Designing a nanobody against a Bradyrhizobium tetratricopeptide repeat protein

Target, a Bradyrhizobium tetratricopeptide repeat protein or one domain of it: MAGGEYGYCLAIALKALERFDESVPLLLEQAQIVQPDAMSWFQLATAYASVGWWREAIDAYERALALDPDYAVAMFDLGGAHWNSGDAATAAEVWAAALERFPDHELSGKLRCNFSFLFSDPAAGQPGDGAR

Starting nanobody: QVQLQESGGGLVQPGGSLRLSCAASGDISSINIMGWYRQAPGHQRELVAVKPSNGDTFYTESVKGRFTISRDNARKMVYLQMNSLKPEDTAVYYCNALRFLSPYNPLDAEHYWGQGTQVTVSS

In silico complex, binder last:
Amino acid sequence: MAGGEYGYCLAIALKALERFDESVPLLLEQAQIVQPDAMSWFQLATAYASVGWWREAIDAYERALALDPDYAVAMFDLGGAHWNSGDAATAAEVWAAALERFPDHELSGKLRCNFSFLFSDPAAGQPGDGAR
Amino acid sequence: QVQLQESGGGLVQPGGSLRLSCAASGDISSINIMGWYRQAPGHQRELVAVKPSNGDTFYTESVKGRFTISRDNARKMVYLQMNSLKPEDTAVYYCNALRFLSPYNPLDAEHYWGQGTQVTVSS
């Protein structure tokens, strides 16, 4: 029962129930075939992240951003996936770019509050001026 | 809720050493990052050292080589060994914990702070 609106709704329900071994295959088919758009890749990426499959999550976030470069949440979550995978340097690079691109986004505020130490610049929380 | 309790502050001569301790209790299973901040009178609170559970330690430039942060994850303790203390290190030192509310989104997190411990380096 993969694909279409029914398959997407089932996959989202299974993800909400934390049945990731069932939701991931459905989300993968959705993103690759049924509706290959940024939202579908983002939903797949968050499912991979929920099970700690960070390489797969990173790839899926990047595919979402290739389809929609203005997908702010995907960009911040891409940085988070790198952080959780243990690659703090790449996380800092992605997040610095996100801060520059989306300086007024809610997640930029959270990032500055929670992860200011990654940037080591006293001005890292200043809006809009290309800290990275 | 997370509770943080600092200890180990005090008065010390320049060149001396102190070891700060911080114990975390309560909802501690999701604490990912622990660290130390300090605030001198008339100044903003500033980062001293941060120890993530899964990454490199960060120190502010003025303490590199003199201070060492360490962490005992089993006991949920973080320590700050402060050597070669200077009058400029005089401040209230605060323990900080960043608790992740979601395993897949580290920006969904809350900071917790201790009440602080005074370190005074008399010239």

The site was largely helical. Binder Ile33 in CDR1 lay against target Trp83, Phe115 and Phe117, while CDR2 met target Trp83 and Phe117. CDR3 reached across target Ala49, Asn84, Trp95 and Asn114. Numbering is sequential along each chain and follows no antibody scheme. All structures and outcomes here were predicted by a model, and none was measured in an experiment.

1. The first mutant combined V50I, P106A and L107G, and was far less likely to bind than the start, by the model. No reliable pose emerged. Binder Pro106 and Leu107 had both rested on target Trp95 and Phe115, so shrinking them probably cost nonpolar packing, although V50I may have contributed.

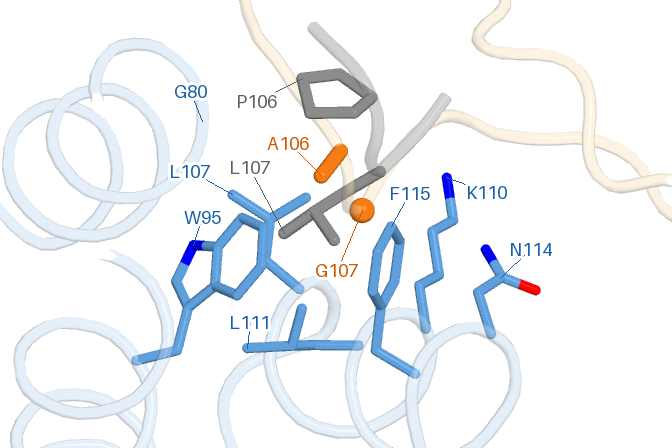
Binder L107G and P106A near target Trp95, Leu111 and Phe115, with old side chains gray, new ones orange and target residues blue. In every panel, a dashed line is a polar contact in that particular model; the text follows the consensus of the predictions, so the two can differ.

2. N54R, L98G and A109I were predicted to be tolerated without gain, so the start was kept. In a shifted pose, binder Arg54 hydrogen-bonded to the backbone of target Asn84, whereas Asn54 had used that of Trp83. Binder position 98 lost target Asn114, but Ile109 settled against that residue and target Phe115, perhaps compensating.

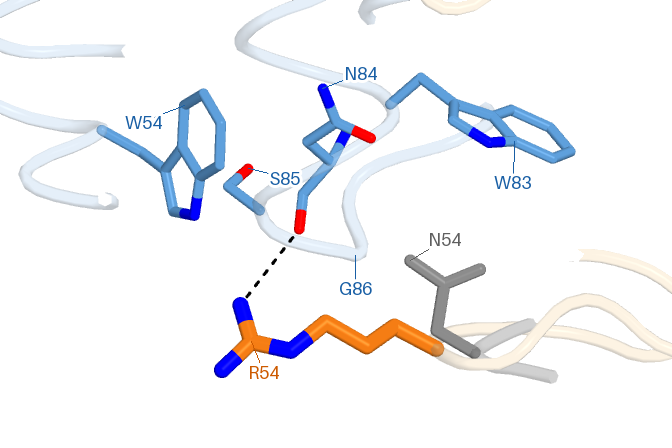
Binder N54R beside target Trp83 and Asn84.

3. N32Y, L98I and P106A were predicted to destabilize the complex severely, and the nanobody could not be placed with confidence. As in the first mutant, alanine replaced the binder's proline ring between target Gly80, Trp83, Trp95 and Phe115. Proline also restricts the backbone, so both packing and loop shape may have suffered.

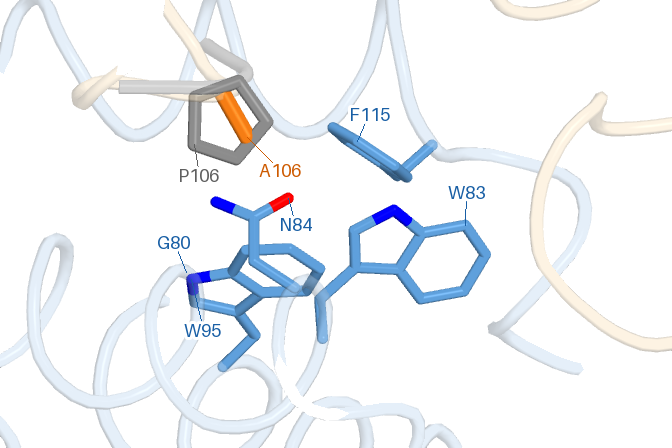
Binder P106A among target Gly80, Trp83, Trp95 and Phe115.

4. P52A, D56E, T57E and F100R gave a better predicted binder, which became the best design so far. The pose shifted, and binder Arg100 hydrogen-bonded to target Asn84, where phenylalanine had leaned on target Trp83 and Phe115. Binder Ala52 kept target Trp83, the longer Glu56 reached target Ala88, and Glu57 made no lasting contact. Arginine is a plausible donor for an amide oxygen, but no replacement was tested alone.

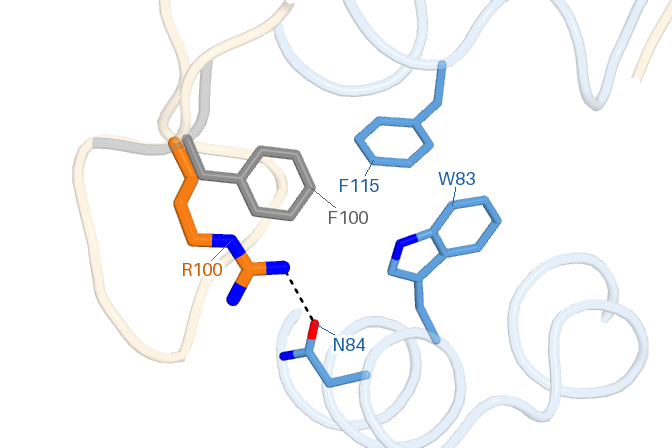
Binder F100R near target Trp83, Asn84 and Phe115.

5. With A52G, N54Y and R100K, the next mutant underperformed in silico and was dropped. Binder Gly52 lost target Trp83, and Lys100 only grazed target Asn84. These losses apparently outweighed the new contacts of binder Tyr54 with target Asn84 and Gly86.

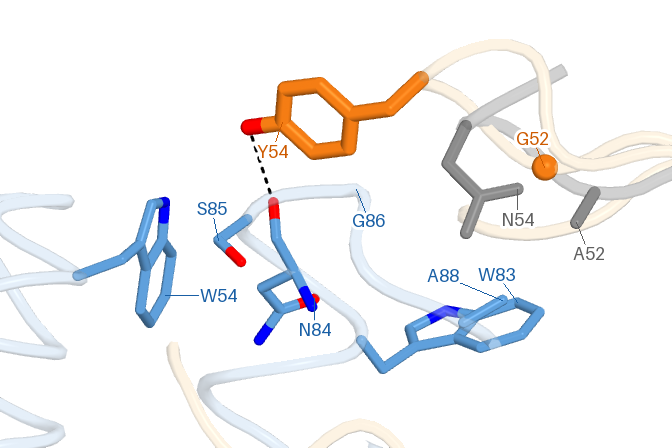
Binder N54Y and A52G near target Trp83, Asn84 and Gly86.

6. I33R, E56P and P106H were predicted to be highly damaging, and left no dependable pose. Binder Ile33 and Pro106 had both faced aromatic target side chains, probably poor surroundings for a long charged chain or a bulky polar ring. Proline at binder position 56 may also have distorted CDR2.

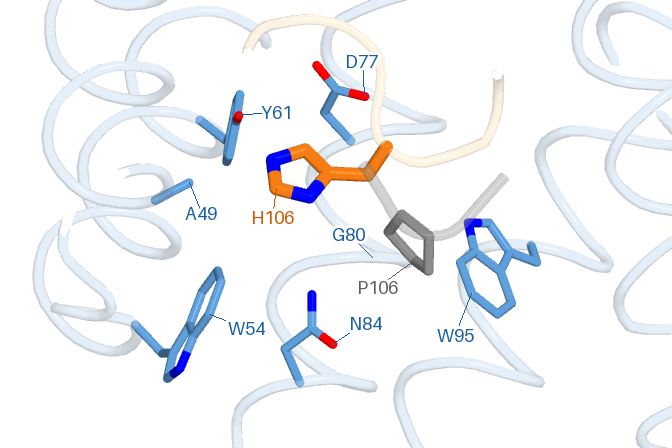
Binder P106H near target Gly80, Asn84 and Trp95.

7. N32D, F58W and Y104W were predicted to stabilize the complex and were carried forward. Binder Asp32 hydrogen-bonded to target Trp83, which asparagine had only brushed. Binder Trp58 kept its packing on target Phe117 and added a hydrogen bond to its backbone, something a phenyl ring cannot offer. Binder Trp104 covered target Ala49, Ser50 and Trp54, where tyrosine had covered Thr46 and Ala49. Any of these could have helped.

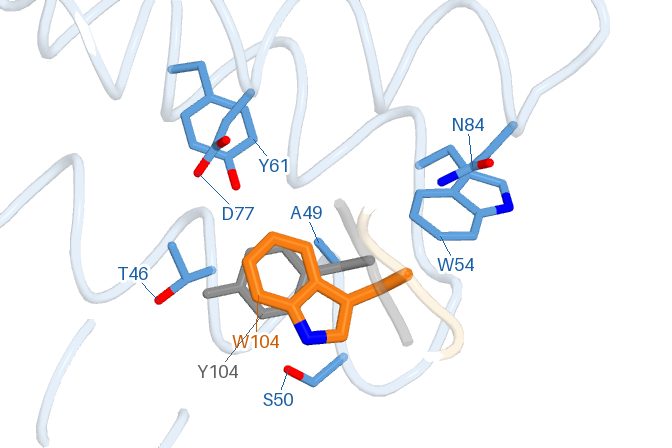
Binder Y104W near target Thr46, Ala49, Ser50 and Trp54.

8. D32E, V50T, R100L and P106L made a much poorer predicted binder. Binder Glu32, Thr50 and Leu106 kept their predecessors' partners, but both Leu100 and the Trp104 backbone were left without hydrogen bonds to target Asn84. Leucine at binder position 106 may have altered the loop while touching the same residues as proline.

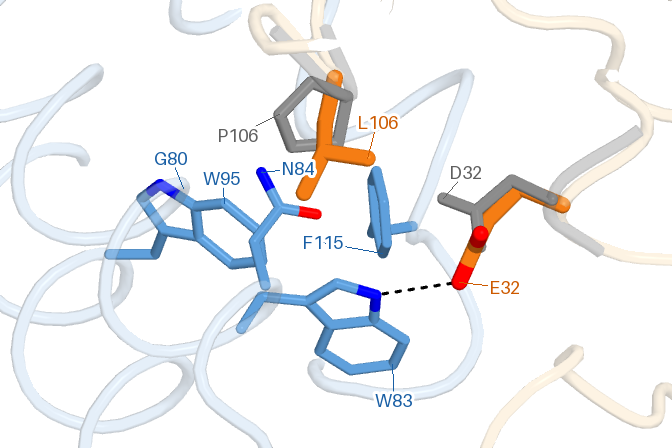
Binder P106L and D32E near target Trp83, Trp95 and Phe115.

9. The mutant carrying M34V, L101R and S102T outperformed the best design so far in silico and took its place. None of these binder positions touched the target steadily before or after, so the contacts did not explain the gain.

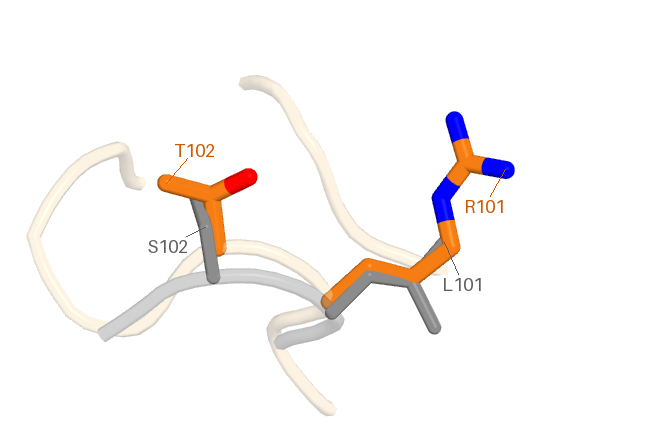
Binder L101R and S102T, with no target residue close enough to draw.

10. I33S, V50K, A52N and L98I made binding far less likely, by the model, and no trustworthy pose was found. Binder Ile33, Val50 and Ala52 had together offered a nonpolar surface to target Trp83, Phe115 and Phe117. Polar or charged groups there would probably be costly to remove from water.

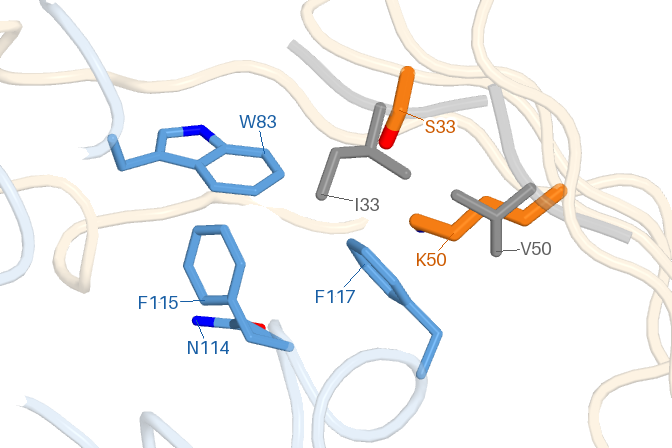
Binder I33S and V50K near target Trp83, Phe115 and Phe117.

11. D32G, I33Y, N54K and L107S were predicted to destabilize the complex greatly, leaving its arrangement uncertain. Glycine removed the binder carboxylate that had paired with target Trp83, and serine was probably too small and polar to replace binder Leu107 against target Phe76, Trp95, Leu111 and Phe115.

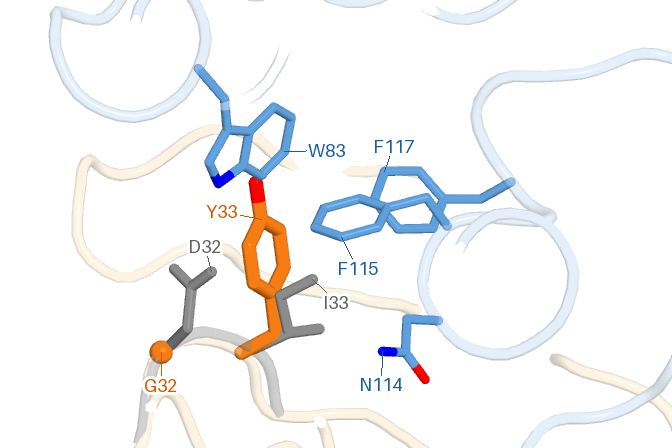
Binder I33Y and D32G, laid onto the earlier design's pose, near target Trp83, Phe115 and Phe117.

12. Together, D32N, R100Y and W104Y underperformed by a wide margin in silico. Binder Asn32 lost target Trp83, and Tyr100 hydrogen-bonded to that residue instead of target Asn84. Binder Tyr104 lacked tryptophan's contact with target Thr46 and its hydrogen bond to target Ser50. Binder Trp58 also lost its bond to the target backbone, so several losses may have added up.

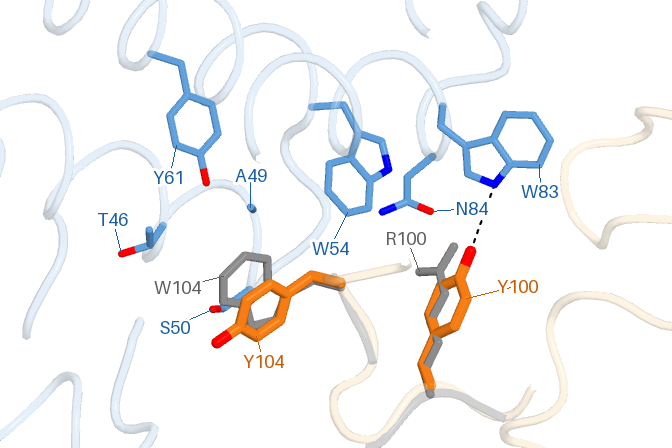
Binder W104Y and R100Y near target Ser50, Trp83 and Asn84.

13. I33P, V50A, P106D and L107F yielded a far poorer predicted binder with no credible pose. All four binder positions had made nonpolar contacts. Aspartate would have put a charge among target Trp83, Trp95 and Phe115, and phenylalanine may have crowded the space that leucine filled.

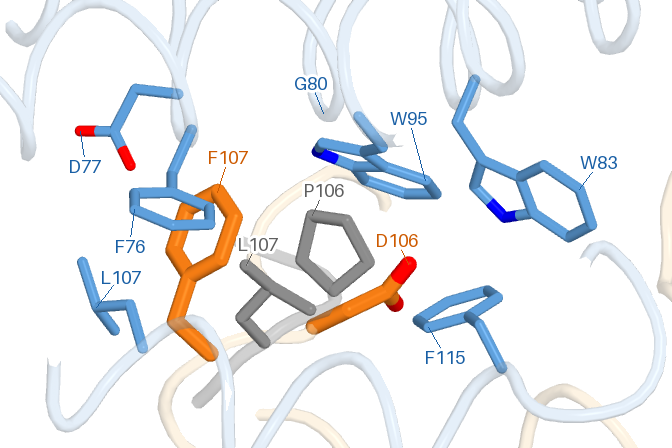
Binder L107F and P106D, laid onto the earlier design's pose, near target Phe76, Trp83 and Trp95.

14. D32Y, V50M and L107V were predicted to be very damaging. Binder Met50 still met target Phe117, but the shorter Val107 lost target Phe76 and Phe115, and Tyr32 scarcely reached target Trp83. Binder Asn54 and Arg100 lost their hydrogen bonds too. A new salt bridge from binder Asp108 to target Lys110 was evidently too little to compensate.

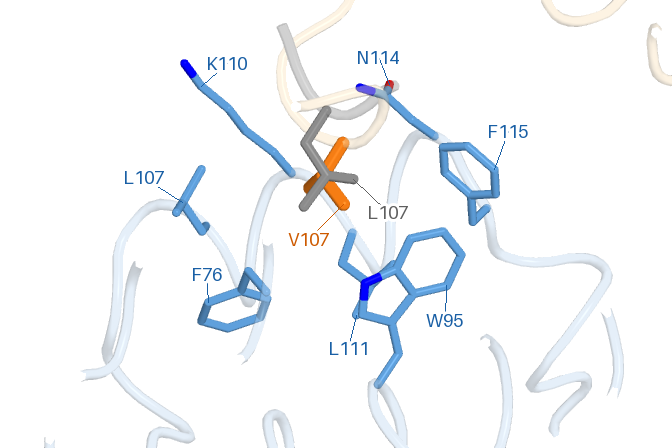
Binder L107V near target Phe76, Trp95, Lys110 and Phe115.

15. W58F, L98M, R99K and W104Y left the nanobody less likely to bind, by the model. Binder Met98 gained target Phe115, and position 99 stayed out of steady contact. Replacing the two binder tryptophans removed hydrogen bonds to target Ser50 and the Phe117 backbone, a plausible cause of the decline.

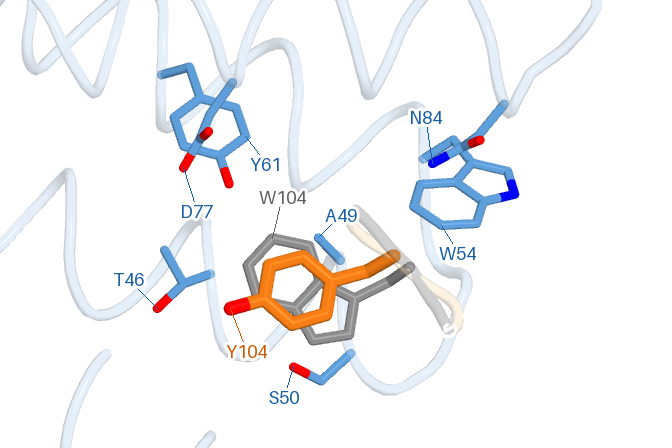
Binder W104Y beside target Thr46, Ala49, Ser50 and Trp54.

16. A mutant with N54S, W58F, L98M and W104G underperformed heavily in silico. Binder Gly104 kept only its backbone hydrogen bond to target Asn84, and Ser54 lost target Trp83. Since the previous mutant shared W58F and L98M, the larger drop suggested a role for the side chain at binder position 104, 54 or both.

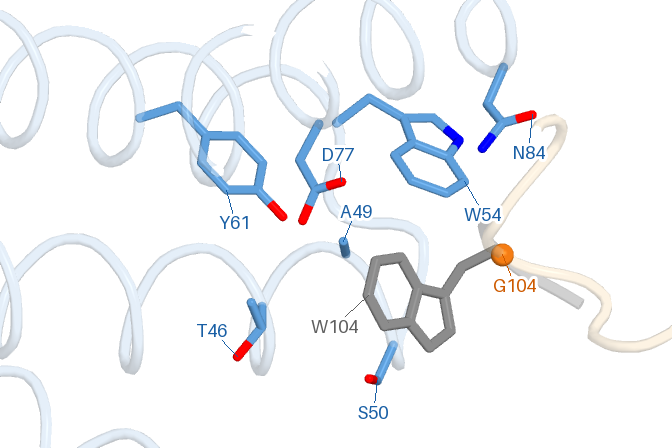
Binder W104G near target Ala49, Trp54 and Asn84.

17. N105Y, P106L and L107D were predicted to destabilize the complex sharply. Binder Tyr105 gained packing on target Asp77, but Leu106 left target Gly80 and Trp83 for the patch formerly held by binder Leu107. Binder Asp107 lay instead against target Leu107 and Lys110, as if its charge had been excluded from that nonpolar patch.

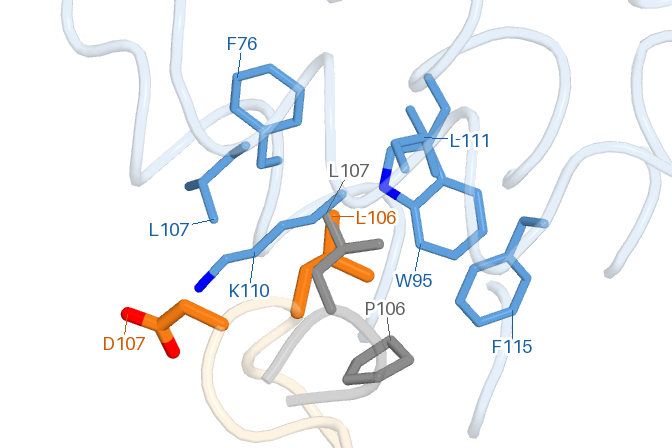
Binder P106L and L107D near target Phe76, Trp95 and Lys110, with the old binder laid onto the new pose.

18. I33F, W104L, L107I and H111I produced a poorer predicted binder. In a shifted pose, binder Phe33 added target Leu118, but Leu104 lost target Ser50 and Trp54, and Ile107 lost target Phe76. Hydrogen bonds from binder positions 32, 54 and 111 also disappeared, suggesting that nonpolar character alone could not replace shape and polar pairing.

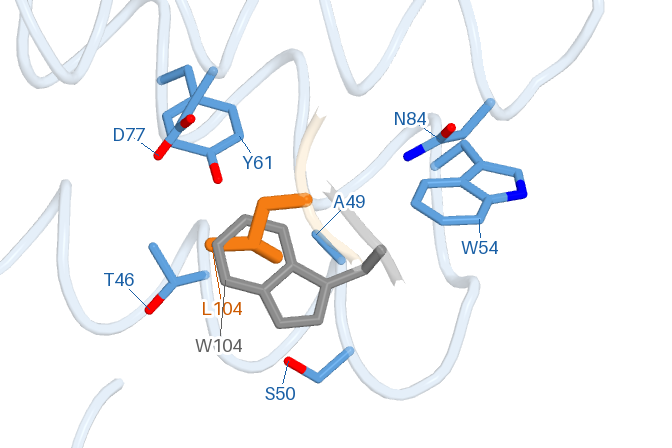
Binder W104L near target Thr46, Ala49 and Asp77.

The best design overall was mutant 9, a far better predicted binder than the start, with a confidently modelled interface. It carried N32D, M34V, P52A, D56E, T57E, F58W, F100R, L101R, S102T and Y104W.

Final nanobody: QVQLQESGGGLVQPGGSLRLSCAASGDISSIDIVGWYRQAPGHQRELVAVKASNGEEWYTESVKGRFTISRDNARKMVYLQMNSLKPEDTAVYYCNALRRRTPWNPLDAEHYWGQGTQVTVSS

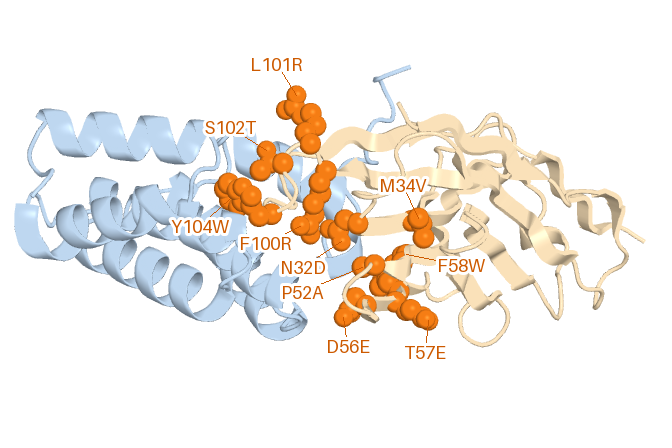
The final complex, with the target pale blue, the binder pale orange and side chains that differ from the start as orange spheres.

For this target, the predictions favored a closely fitted nonpolar core: binder Pro106 and Leu107 against the target patch around Trp95 and Phe115, and binder Ile33, Val50 and Ala52 along target Trp83 and Phe117. Around it they favored tryptophans that both packed and hydrogen-bonded, at binder position 104 near target Ser50 and position 58 on target Phe117. The preferred polar partners were binder Asp32 and Asn54 for target Trp83, binder Arg100 for target Asn84, and binder His111 for target Asn114.

Because replacements always came in groups, each preference remained an inference. The predictions argued against putting charged or polar side chains in the core, shrinking binder Trp104, or changing binder Ile33, Pro106 or Leu107, even to other nonpolar residues.